# Design review: an antibody Fv against NrdH-redoxin

The starting design is an antibody Fv that sits across a helical face of NrdH-redoxin from Planctomycetota and reaches a neighboring strand.

Target: MKVVLYSRKGCHLCENAEEMLLFHHPAAVTVDIDTAIELKQLYSLRVPVLVIDEQVALEGNFQEHEIVRCLKTLAK

Starting design: VH: DVQLQESGPSLVKPSQTLSLTCSVTGDSVTSDLWSWIRKFPGNRLEYMGYVSDTGSTNYNPSLKSRISITRDTSKNQYYLDLNSVTTEDTATYYCANRNFDYWGQGTLVTVSA VL: DIVLTQSPATLSVTPGNSVSLSCRASQSVGDDLHWYQQKSHESPRLLIKYANILESGIPSRFRGRGRGTRFRLSINSVETEDFGMYFCQQTSEFPPTFGGGTKLEIK

Structure prediction before any mutation:
Amino acid sequence: MKVVLYSRKGCHLCENAEEMLLFHHPAAVTVDIDTAIELKQLYSLRVPVLVIDEQVALEGNFQEHEIVRCLKTLAK
Amino acid sequence: DVQLQESGPSLVKPSQTLSLTCSVTGDSVTSDLWSWIRKFPGNRLEYMGYVSDTGSTNYNPSLKSRISITRDTSKNQYYLDLNSVTTEDTATYYCANRNFDYWGQGTLVTVSA
Amino acid sequence: DIVLTQSPATLSVTPGNSVSLSCRASQSVGDDLHWYQQKSHESPRLLIKYANILESGIPSRFRGRGRGTRFRLSINSVETEDFGMYFCQQTSEFPPTFGGGTKLEIK
């Protein structure tokens, strides 16, 4: 299961999402969207964006219980 | 090419719900992120919110308890509902895509008793 | 919210001359600053994305510059079709916000 969080520096929602995600899935990878214009075009309005197995699972202002649910459902 | 067109009433009474439709042609409503923006008298633009390709929504905090954005994939449309309107909601309403490179023509909605 | 302040509010110019429009942000937006033109009874038209990238189909007389909190839109040799409103917009932080606009009018 490939877990990626798209994020940017100075984004409070992103910092919170990363902390919650890494607690439940330490192998998750954080990607800074400011490293590529293509990522900014896809995600700048939406960060933080949780992507699991290359599909968007959650975006924006999501809560810890939603992260746990997504990790359980998509782990299969 | 992608085309967006707003439709709905031009006059709404205070305390009612303002409901608008954006019809999308040339792309699927499930393949992009779709926004509502409004322009007040005096040229002030305000971003209202979006519905994403997965159906997720995010709203301007200034509107969060009053706004709902939804979509109908079978009609290739997305919608704005703004509850409990006042005269301060009088504006031209626009739909737009993710990167704001496609906009509808805009529809003026007047809120008046 | 990030406040964008545009100046001047109105800019009068004779066609053929060049102009520069200003947009200042209340905090750094990196290069997540975009410029739009809006003529009377039309929708906004994207001109410049990410501070300095010209949108496809936009004449090369338009040029964007800046990073952080200070941005400029330049129009070399203004043409009659360039008159109208110009808005900056940031997408660094949700919600996106717009400047108050600069009206470009014939002198």
């Amino acid at each position: 299961m490939k877990v990626v969080l798209y994020s940017r520096k100075g984004c409070h929602l992103c910092e919170n999402a990363e902390e919650m995600l890494l607690f439940h899935h330490p192998a998750a990878v954080t990607v800074d969207i400011d490293t590529a214009i293509e990522l900014k075009q896809l995600y700048s309005l939406r960060v933080p964006v949780l992507v699991i197995d290359e599909q968007v699972a959650l975006e924006g202002n999501f809560q810890e219980h939603e992260i746990v649910r997504c990790l359980k459902t998509l782990a299969k | 090419d992608v085309q967006l067109q707003e439709s709905g009433p031009s006059l709404v009474k205070p305390s009612q719900t303002l409901s608008l439709t954006c019809s999308v042609t040339g792309d699927s409503v499930t393949s992009d992120l779709w926004s509502w923006i409004r322009k007040f008298p005096g040229n002030r633009l305000e971003y209202m919110g979006y519905v994403s390709d997965t159906g997720s929504t995010n709203y301007n905090p200034s509107l969060k308890s009053r706004i709902s954005i939804t979509r109908d994939t079978s009609k290739n449309q997305y919608y704005l509902d703004l509850n409990s309107v006042t005269t301060e909601d009088t504006a031209t309403y626009y739909c737009a895509n993710r990167n704001f490179d496609y906009w509808g023509q805009g529809t003026l909605v007047t809120v008046s008793a | 919210d990030i406040v964008l302040t545009q100046s001047p509010a109105t800019l009068s110019v004779t066609p053929g001359n060049s102009v520069s429009l200003s947009c200042r942000a209340s905090q750094s937006v990196g290069d997540d600053l975009h410029w739009y033109q809006q003529k009377s009874h039309e929708s906004p038209r994207l001109l410049i994305k990410y501070a300095n990238i010209l949108e496809s189909g936009i004449p090369s007389r338009f040029r964007g510059r800046g990073r952080g909190t200070r941005f400029r839109l330049s129009i070399n040799s203004v043409e009659t079709e360039d008159f109208g409103m110009y808005f900056c917009q940031q997408t660094s932080e949700f919600p996106p916000t717009f400047g108050g606009g600069t009206k470009l009018e014939i002198k």

Numbering is sequential along each chain. Binder residues are marked HC (heavy chain) or LC (light chain), and unmarked residues belong to the target. All structures and binding outcomes here are predicted from models rather than measured.

HC Tyr50, HC Phe100, LC Thr91 and LC Pro96 surround Leu45. HC Asp53 forms a salt bridge with Arg46, while HC Tyr50 and HC Ser52 hydrogen-bond to Glu59. LC Tyr50 lies against Ile37, Lys40 and Gln41. LC Asp31 pairs with Lys40, and LC Asp32 with Arg8 and Lys40. This design is the first lead.

## 1. CDR-H3 and CDR-L3

Swapped into the starting design, HC Phe100 to His and LC Pro96 to Ser are predicted to impair binding. Both original residues rest against Leu45. The serine still reaches it, but the histidine finds no stable partner, and LC Thr91 loses its backbone hydrogen bond to Arg8. Polar side chains probably make poor cover for this leucine. The lead is unchanged.

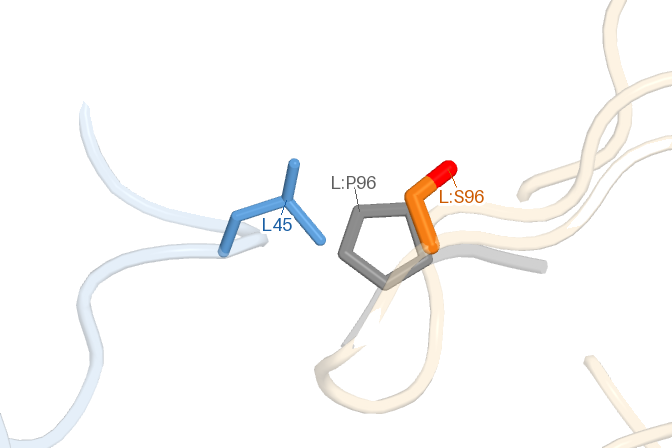
LC Pro96 to Ser beside Leu45, with the old side chain gray, the new one orange and target residues blue. Only one of the repeated predictions is pictured each time, with dashes for its possible hydrogen bonds; the text follows the consensus of the predictions, so the two can differ.

## 2. CDR-L3

LC Ser92 to Gly with LC Phe94 to Tyr has a roughly neutral influence on predicted binding. The glycine gives up the serine's backbone hydrogen bond to Arg8, and either aromatic ring only grazes Leu45. HC Arg98 gains a hydrogen bond to the Gln41 backbone, which may offset the loss. Neither mutation is kept.

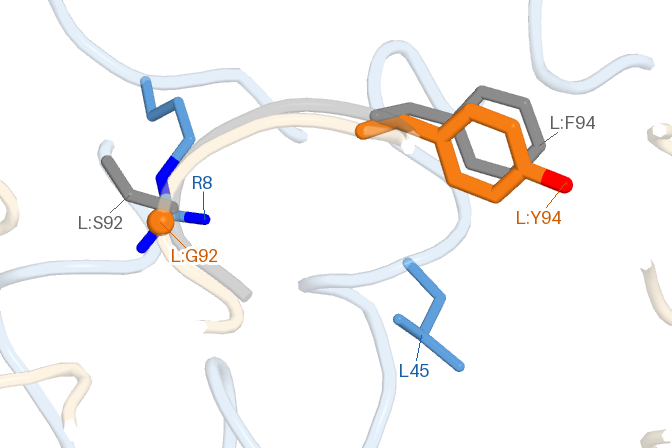
LC Ser92 to Gly and LC Phe94 to Tyr, with Arg8 and Leu45.

## 3. CDR-H2 and CDR-L3

Carrying HC Asn58 to Arg and LC Ser92 to Gly, the modeled complex appears more stable than the current lead. The asparagine hardly reaches Leu45, whereas the longer arginine hydrogen-bonds to the backbone of Leu45 and Val47. The glycine again trades its Arg8 bond as HC Arg98 gains one to Gln41. That exchange also occurs in neutral mutant 2, so the new arginine is the likelier contributor. This mutant becomes the lead.

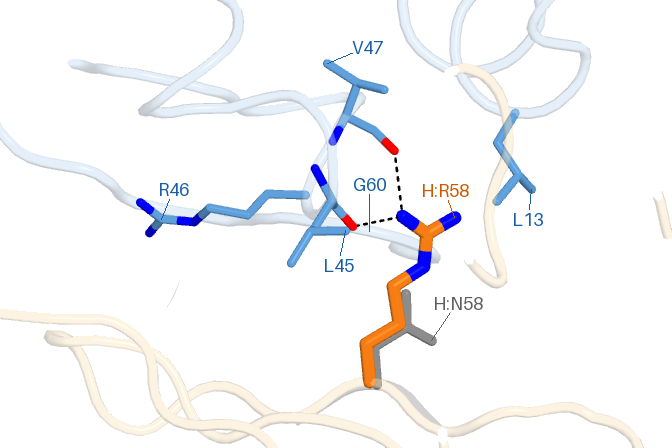
HC Asn58 to Arg, with Leu45, Arg46, Val47 and Gly60.

## 4. CDR-H2, CDR-H3 and CDR-L1

Introducing HC Asp53 to Thr, HC Phe100 to Val and LC Asp31 to Gly severely impairs predicted binding. The mutant cannot be placed reliably, so its contacts are unknown. It removes the acids paired with Arg46 and Lys40 and shrinks a side chain covering Leu45, and any of these could matter. The current lead stays.

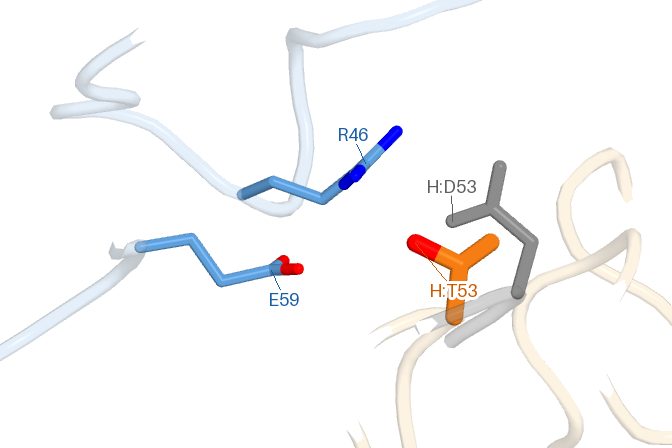
HC Asp53 to Thr, with Arg46 and Glu59.

## 5. CDR-H2, CDR-L2 and CDR-L3

Together, HC Tyr50 to Glu, LC Ile53 to Val and LC Gly92 to Asn strongly disfavor binding in the model. No dependable pose emerges. In the lead, the tyrosine contacts Leu45 and Arg46 and hydrogen-bonds to Glu59, while the LC residues only brush Ile37 and Arg8. Replacing the ring with an acid near Glu59 is a plausible cause. The mutant is dropped.

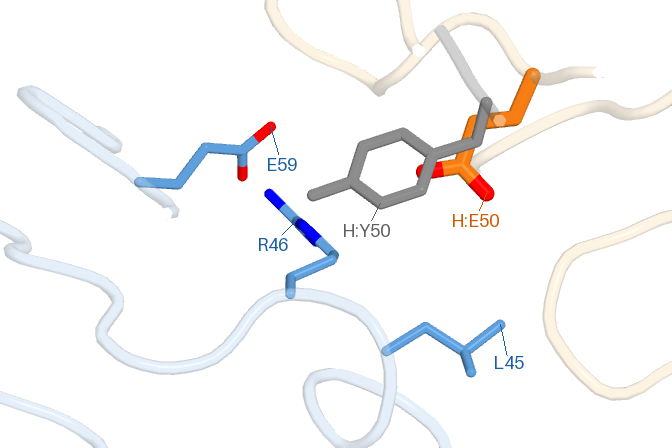
HC Tyr50 to Glu, with Leu45, Arg46 and Glu59.

## 6. CDR-H3 and CDR-L2

With HC Asn99 to His and LC Tyr50 to Trp, the predicted complex appears far less stable than the current lead. The histidine still meets Gln41, and the tryptophan still covers Ile37, Lys40 and Gln41. HC Arg98 loses its bond to the Gln41 backbone, while LC Thr91 gains contact with Leu45. These shifts hardly explain so large a drop, though bulkier rings may fit poorly here. Both mutations are discarded.

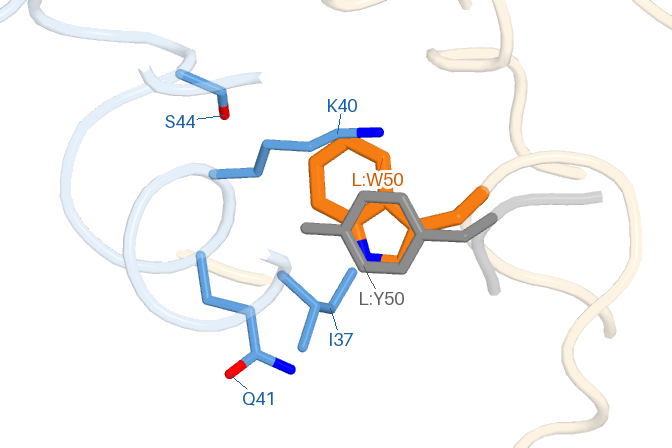
LC Tyr50 to Trp, with Ile37, Lys40, Gln41 and Ser44.

## 7. CDR-H3 and CDR-L3

Placed in the current lead, HC Phe100 to Met and LC Phe94 to Tyr leave predicted binding about the same. Methionine touches Leu45 more lightly than phenylalanine does, and the tyrosine remains peripheral. Read alongside mutants 1 and 4, this suggests that a large nonpolar side chain suffices at HC position 100. The lead stands.

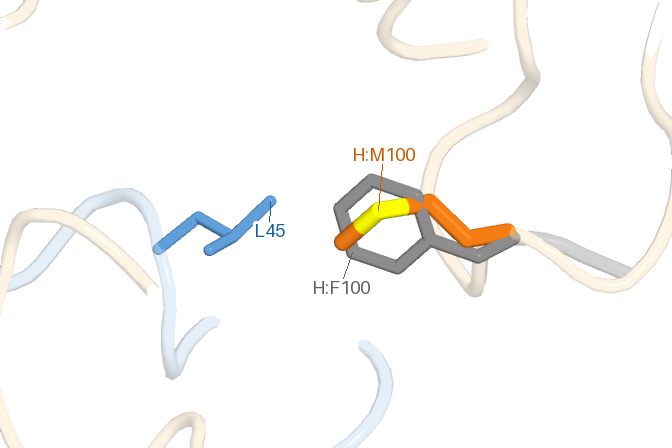
HC Phe100 to Met, beside Leu45.

## 8. CDR-H2 and CDR-L1

HC Tyr50 to Pro with LC Asp32 to Tyr heavily disfavors predicted binding. The model finds no convincing placement. Proline cannot supply the tyrosine's ring or its hydrogen bond to Glu59, and may distort the backbone. On the LC, a bulky ring replaces the acid bridging Arg8 and Lys40. Either could be responsible, and neither is retained.

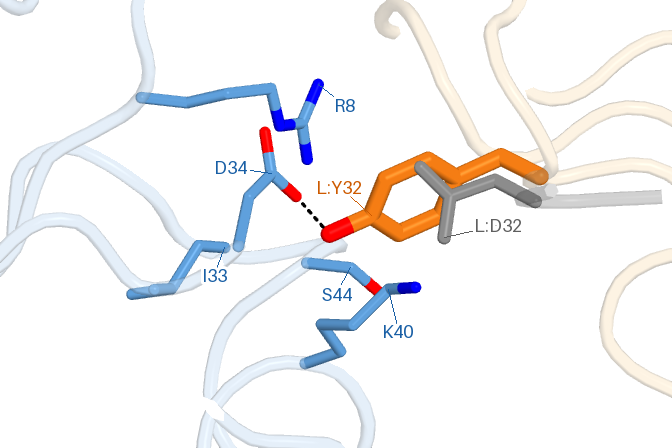
LC Asp32 to Tyr, with Arg8, Asp34 and Lys40.

## 9. CDR-H2 and CDR-H3

Carrying HC Thr54 to Tyr and HC Arg98 to Ile, the modeled complex appears more stable than the current lead. Where threonine only skims Val56 and Glu59, tyrosine lies against both and hydrogen-bonds to Glu59. Isoleucine gives up the arginine's Leu42 contact and nestles against Leu45 and Arg46, removing a positive charge from beside the latter. HC Asn99 takes over the Gln41 backbone bond.

The gains apparently outweigh losing the HC Ser52 bond to Glu59, the HC Asp53 bridge to Arg46 and the HC Tyr50 contact with Leu45. Both mutations enter the lead.

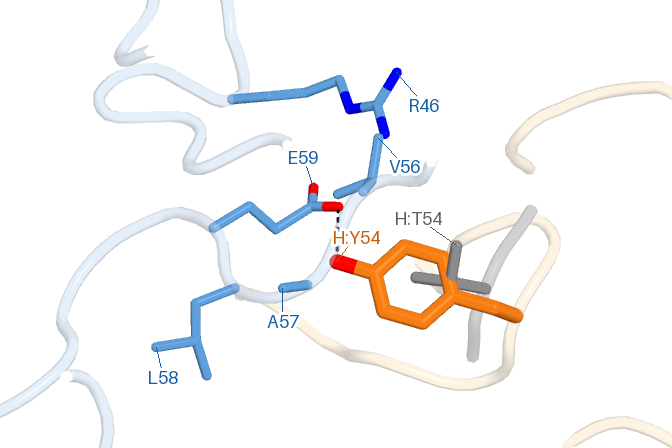
HC Thr54 to Tyr, with Arg46, Val56, Leu58 and Glu59.

## 10. CDR-H2, CDR-L1 and CDR-L2

Swapping in HC Tyr54 to Leu, LC Asp32 to Asn and LC Tyr50 to Phe makes little difference to predicted binding. Leucine keeps the Val56 contact but loses Glu59. Phenylalanine covers the same helix residues, without the tyrosine's bond to the Gln41 backbone. Asparagine exchanges the salt bridges for hydrogen bonds to Arg8 and Asp34, ending a like-charge encounter with the latter. Gains and losses may cancel, and the lead is unchanged.

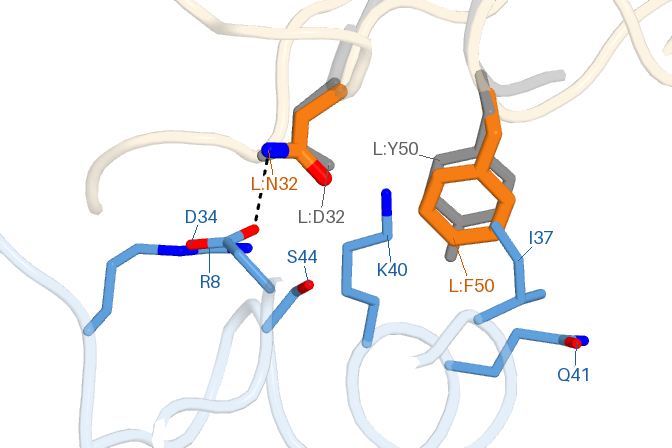
LC Tyr50 to Phe and LC Asp32 to Asn, with Arg8, Asp34, Ile37, Lys40 and Gln41.

## 11. CDR-H2, CDR-L1 and CDR-L2

The combination of HC Arg58 to His, LC Asp32 to Arg and LC Ile53 to Phe sharply disfavors computed binding. Its pose is too uncertain to interpret. Histidine is probably too short to reach the Leu45 and Val47 backbone, and the new arginine would face positively charged Arg8 and Lys40. The phenylalanine adds bulk at a marginal Ile37 contact. None is kept.

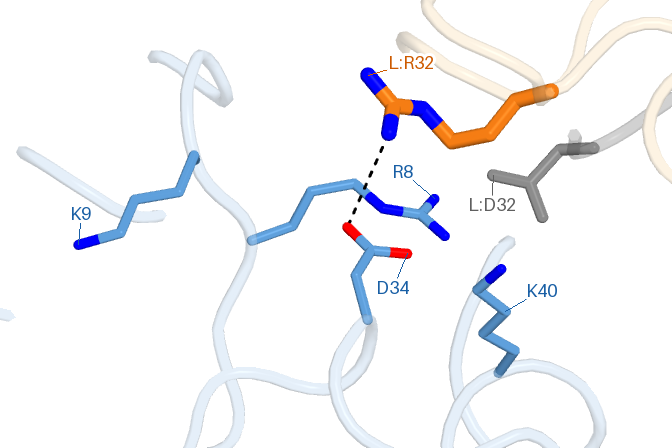
LC Asp32 to Arg, with Arg8, Lys9, Asp34 and Lys40.

## 12. CDR-H2

With HC Ser56 to Val and HC Arg58 to Asn, the predicted complex appears less stable than the current lead. Valine, like serine, hardly meets Glu59. The restored asparagine loses the backbone bonds to Leu45 and Val47 and only brushes Gly60. This mirrors mutant 3 and supports a role for the arginine's reach. The lead stays.

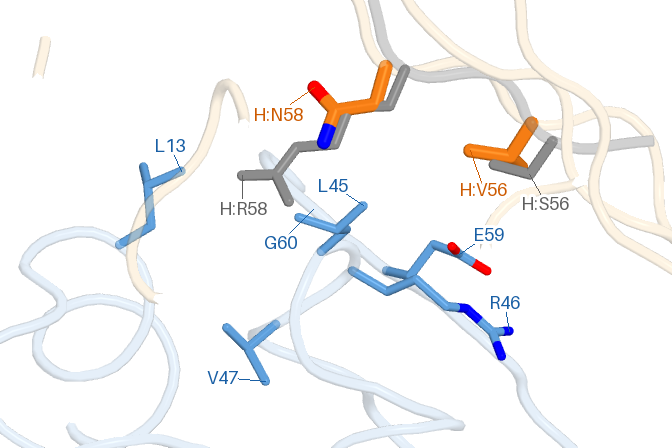
HC Arg58 to Asn and HC Ser56 to Val, with Leu45, Val47, Glu59 and Gly60.

## 13. CDR-H3 and CDR-L3

Added to the current lead, HC Ile98 to Thr, LC Thr91 to Ile and LC Gly92 to Leu greatly impair predicted binding. The threonine keeps Leu45 but loses Arg46. The new isoleucine also keeps Leu45 but loses the backbone bond to Arg8, while the leucine retains its own. HC Asn99 lets go of the Gln41 backbone. The damage may be cumulative, and the mutant is set aside.

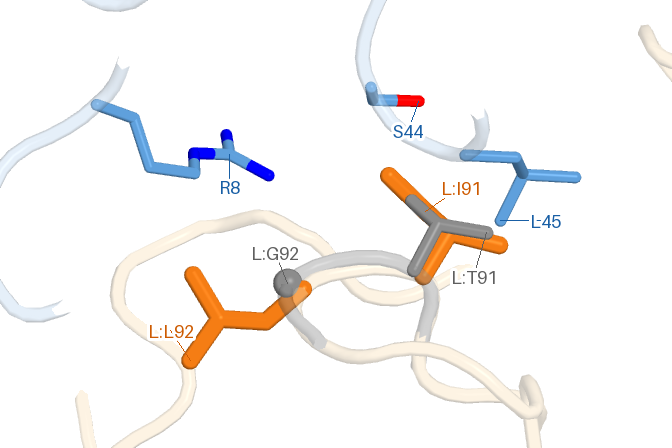
LC Thr91 to Ile and LC Gly92 to Leu, with Arg8, Ser44 and Leu45.

## 14. CDR-H1, CDR-L1 and CDR-L3

HC Leu33 to Gln, LC Asp32 to Asn and LC Thr91 to Leu together favor binding in the model. Glutamine preserves the contact with Arg46 and adds a hydrogen bond. Asparagine again bonds to Arg8 and Asp34, and a neutral amide may suit these mixed charges. Leucine keeps both the Arg8 backbone bond and the Leu45 contact.

Framework residue HC Tyr47 now meets Leu45, and LC Tyr50 bonds to the Lys40 backbone, although LC Asp31 comes close to Asp34. The individual contributions cannot be separated, and all three mutations join the lead.

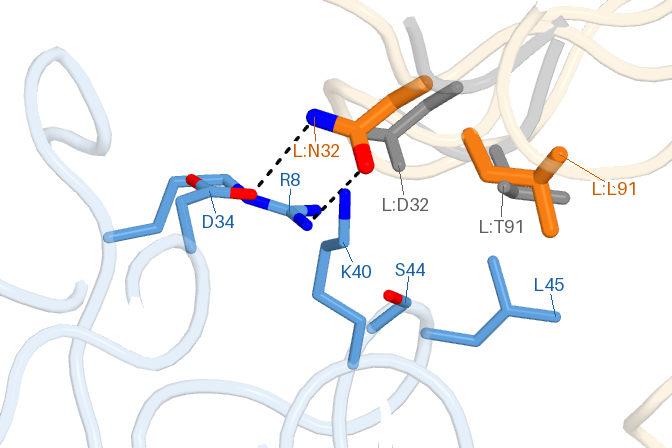
LC Asp32 to Asn and LC Thr91 to Leu, with Arg8, Asp34, Lys40 and Leu45.

## 15. CDR-H2

Carrying HC Ser52 to Val and HC Tyr54 to Ser, the modeled complex appears less stable than the current lead. Valine gains contact with Arg46 and Glu59, but the small serine leaves Val56 and Glu59. HC Gln33 loses Arg46, and HC Tyr50 shifts its hydrogen bond from Glu59 to the Leu45 backbone. The weakened polar network probably outweighs the added packing. The lead holds.

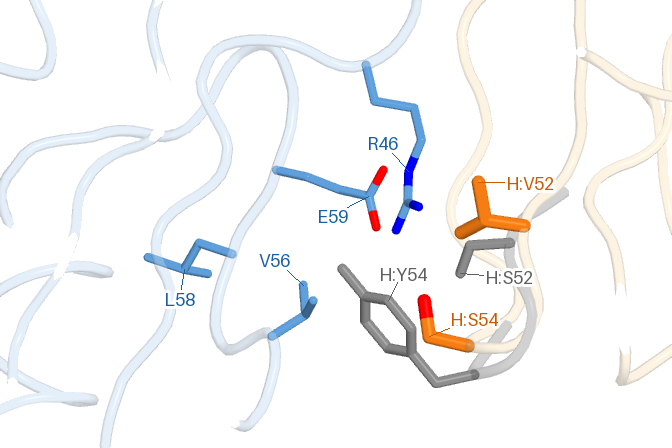
HC Tyr54 to Ser and HC Ser52 to Val, with Arg46, Val56 and Glu59.

## 16. CDR-H1, CDR-L2 and CDR-L3

Introducing HC Gln33 to Asp, LC Tyr50 to Phe and LC Gly92 to Leu markedly impairs predicted binding. Aspartate forms a salt bridge with Arg46, and leucine gains contact and a backbone bond with Arg8. However, phenylalanine cannot bond to the Lys40 backbone, HC Asn99 loses its Gln41 bond, and LC Asn32 loses Asp34. The leucine, shared with mutant 13, may unsettle the interface, though it is never tested alone. Nothing is carried forward.

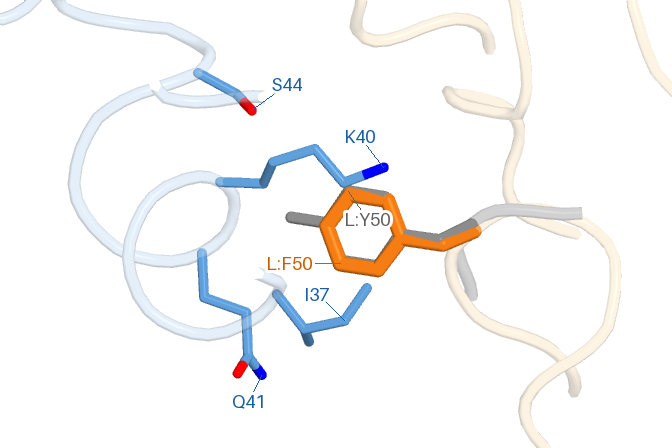
LC Tyr50 to Phe, with Ile37, Lys40, Gln41 and Ser44.

## 17. CDR-H2

HC Tyr50 to Arg, HC Ser52 to Lys and HC Tyr54 to Gln strongly disfavor predicted binding. The model yields no trustworthy pose. Both tyrosines that bond to Glu59 are gone, and although the new positive charges could complement that acid, they may also repel nearby Arg46. The current lead remains.

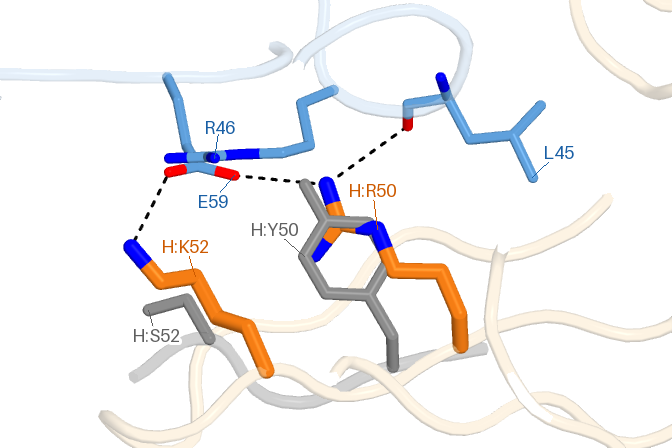
HC Tyr50 to Arg and HC Ser52 to Lys, with Leu45, Arg46 and Glu59.

## The final design

Mutant 14 is the best overall, with a confidently modeled interface and far better predicted binding than the start. Its new residues are HC Gln33, HC Tyr54, HC Arg58, HC Ile98, LC Asn32, LC Leu91 and LC Gly92. The HC Asp53 bridge to Arg46 is present again.

Final design: VH: DVQLQESGPSLVKPSQTLSLTCSVTGDSVTSDQWSWIRKFPGNRLEYMGYVSDYGSTRYNPSLKSRISITRDTSKNQYYLDLNSVTTEDTATYYCANINFDYWGQGTLVTVSA VL: DIVLTQSPATLSVTPGNSVSLSCRASQSVGDNLHWYQQKSHESPRLLIKYANILESGIPSRFRGRGRGTRFRLSINSVETEDFGMYFCQQLGEFPPTFGGGTKLEIK

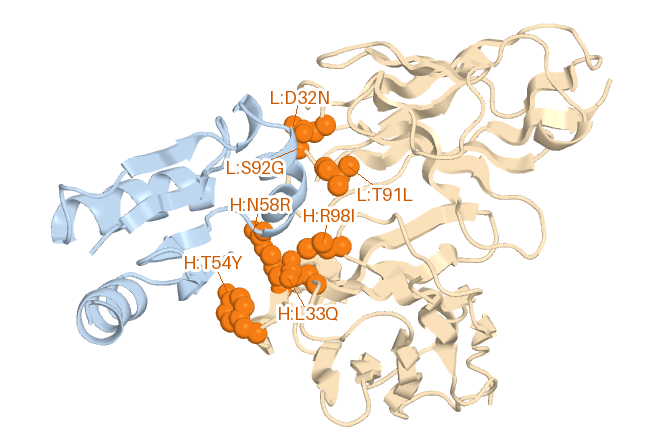
The whole final complex, with the target pale blue, the binder pale orange and side chains that differ from the start as orange spheres.

## What this target wants

The predictions favor a nonpolar pocket around Leu45, built from HC Tyr47, HC Ile98, HC Phe100, LC Leu91, LC Phe94 and LC Pro96. Methionine appears tolerable at HC position 100, and tyrosine at LC position 94. Beside the pocket, they favor HC Arg58 reaching the target backbone, HC Gln33 and HC Asp53 holding Arg46, and HC Tyr50 and HC Tyr54 bonding to Glu59. Along the helix they favor the ring of LC Tyr50 and the Gln41 backbone bond of HC Asn99, with LC Asp31 facing Lys40 and a small polar side chain at LC position 32.

They argue against replacing HC Tyr50, shortening HC Arg58, making the Leu45 pocket more polar, putting positive charge near Arg46, or adding bulk at LC positions 32, 50 and 92. Because every mutant combines mutations, these preferences are inferences from groups of changes.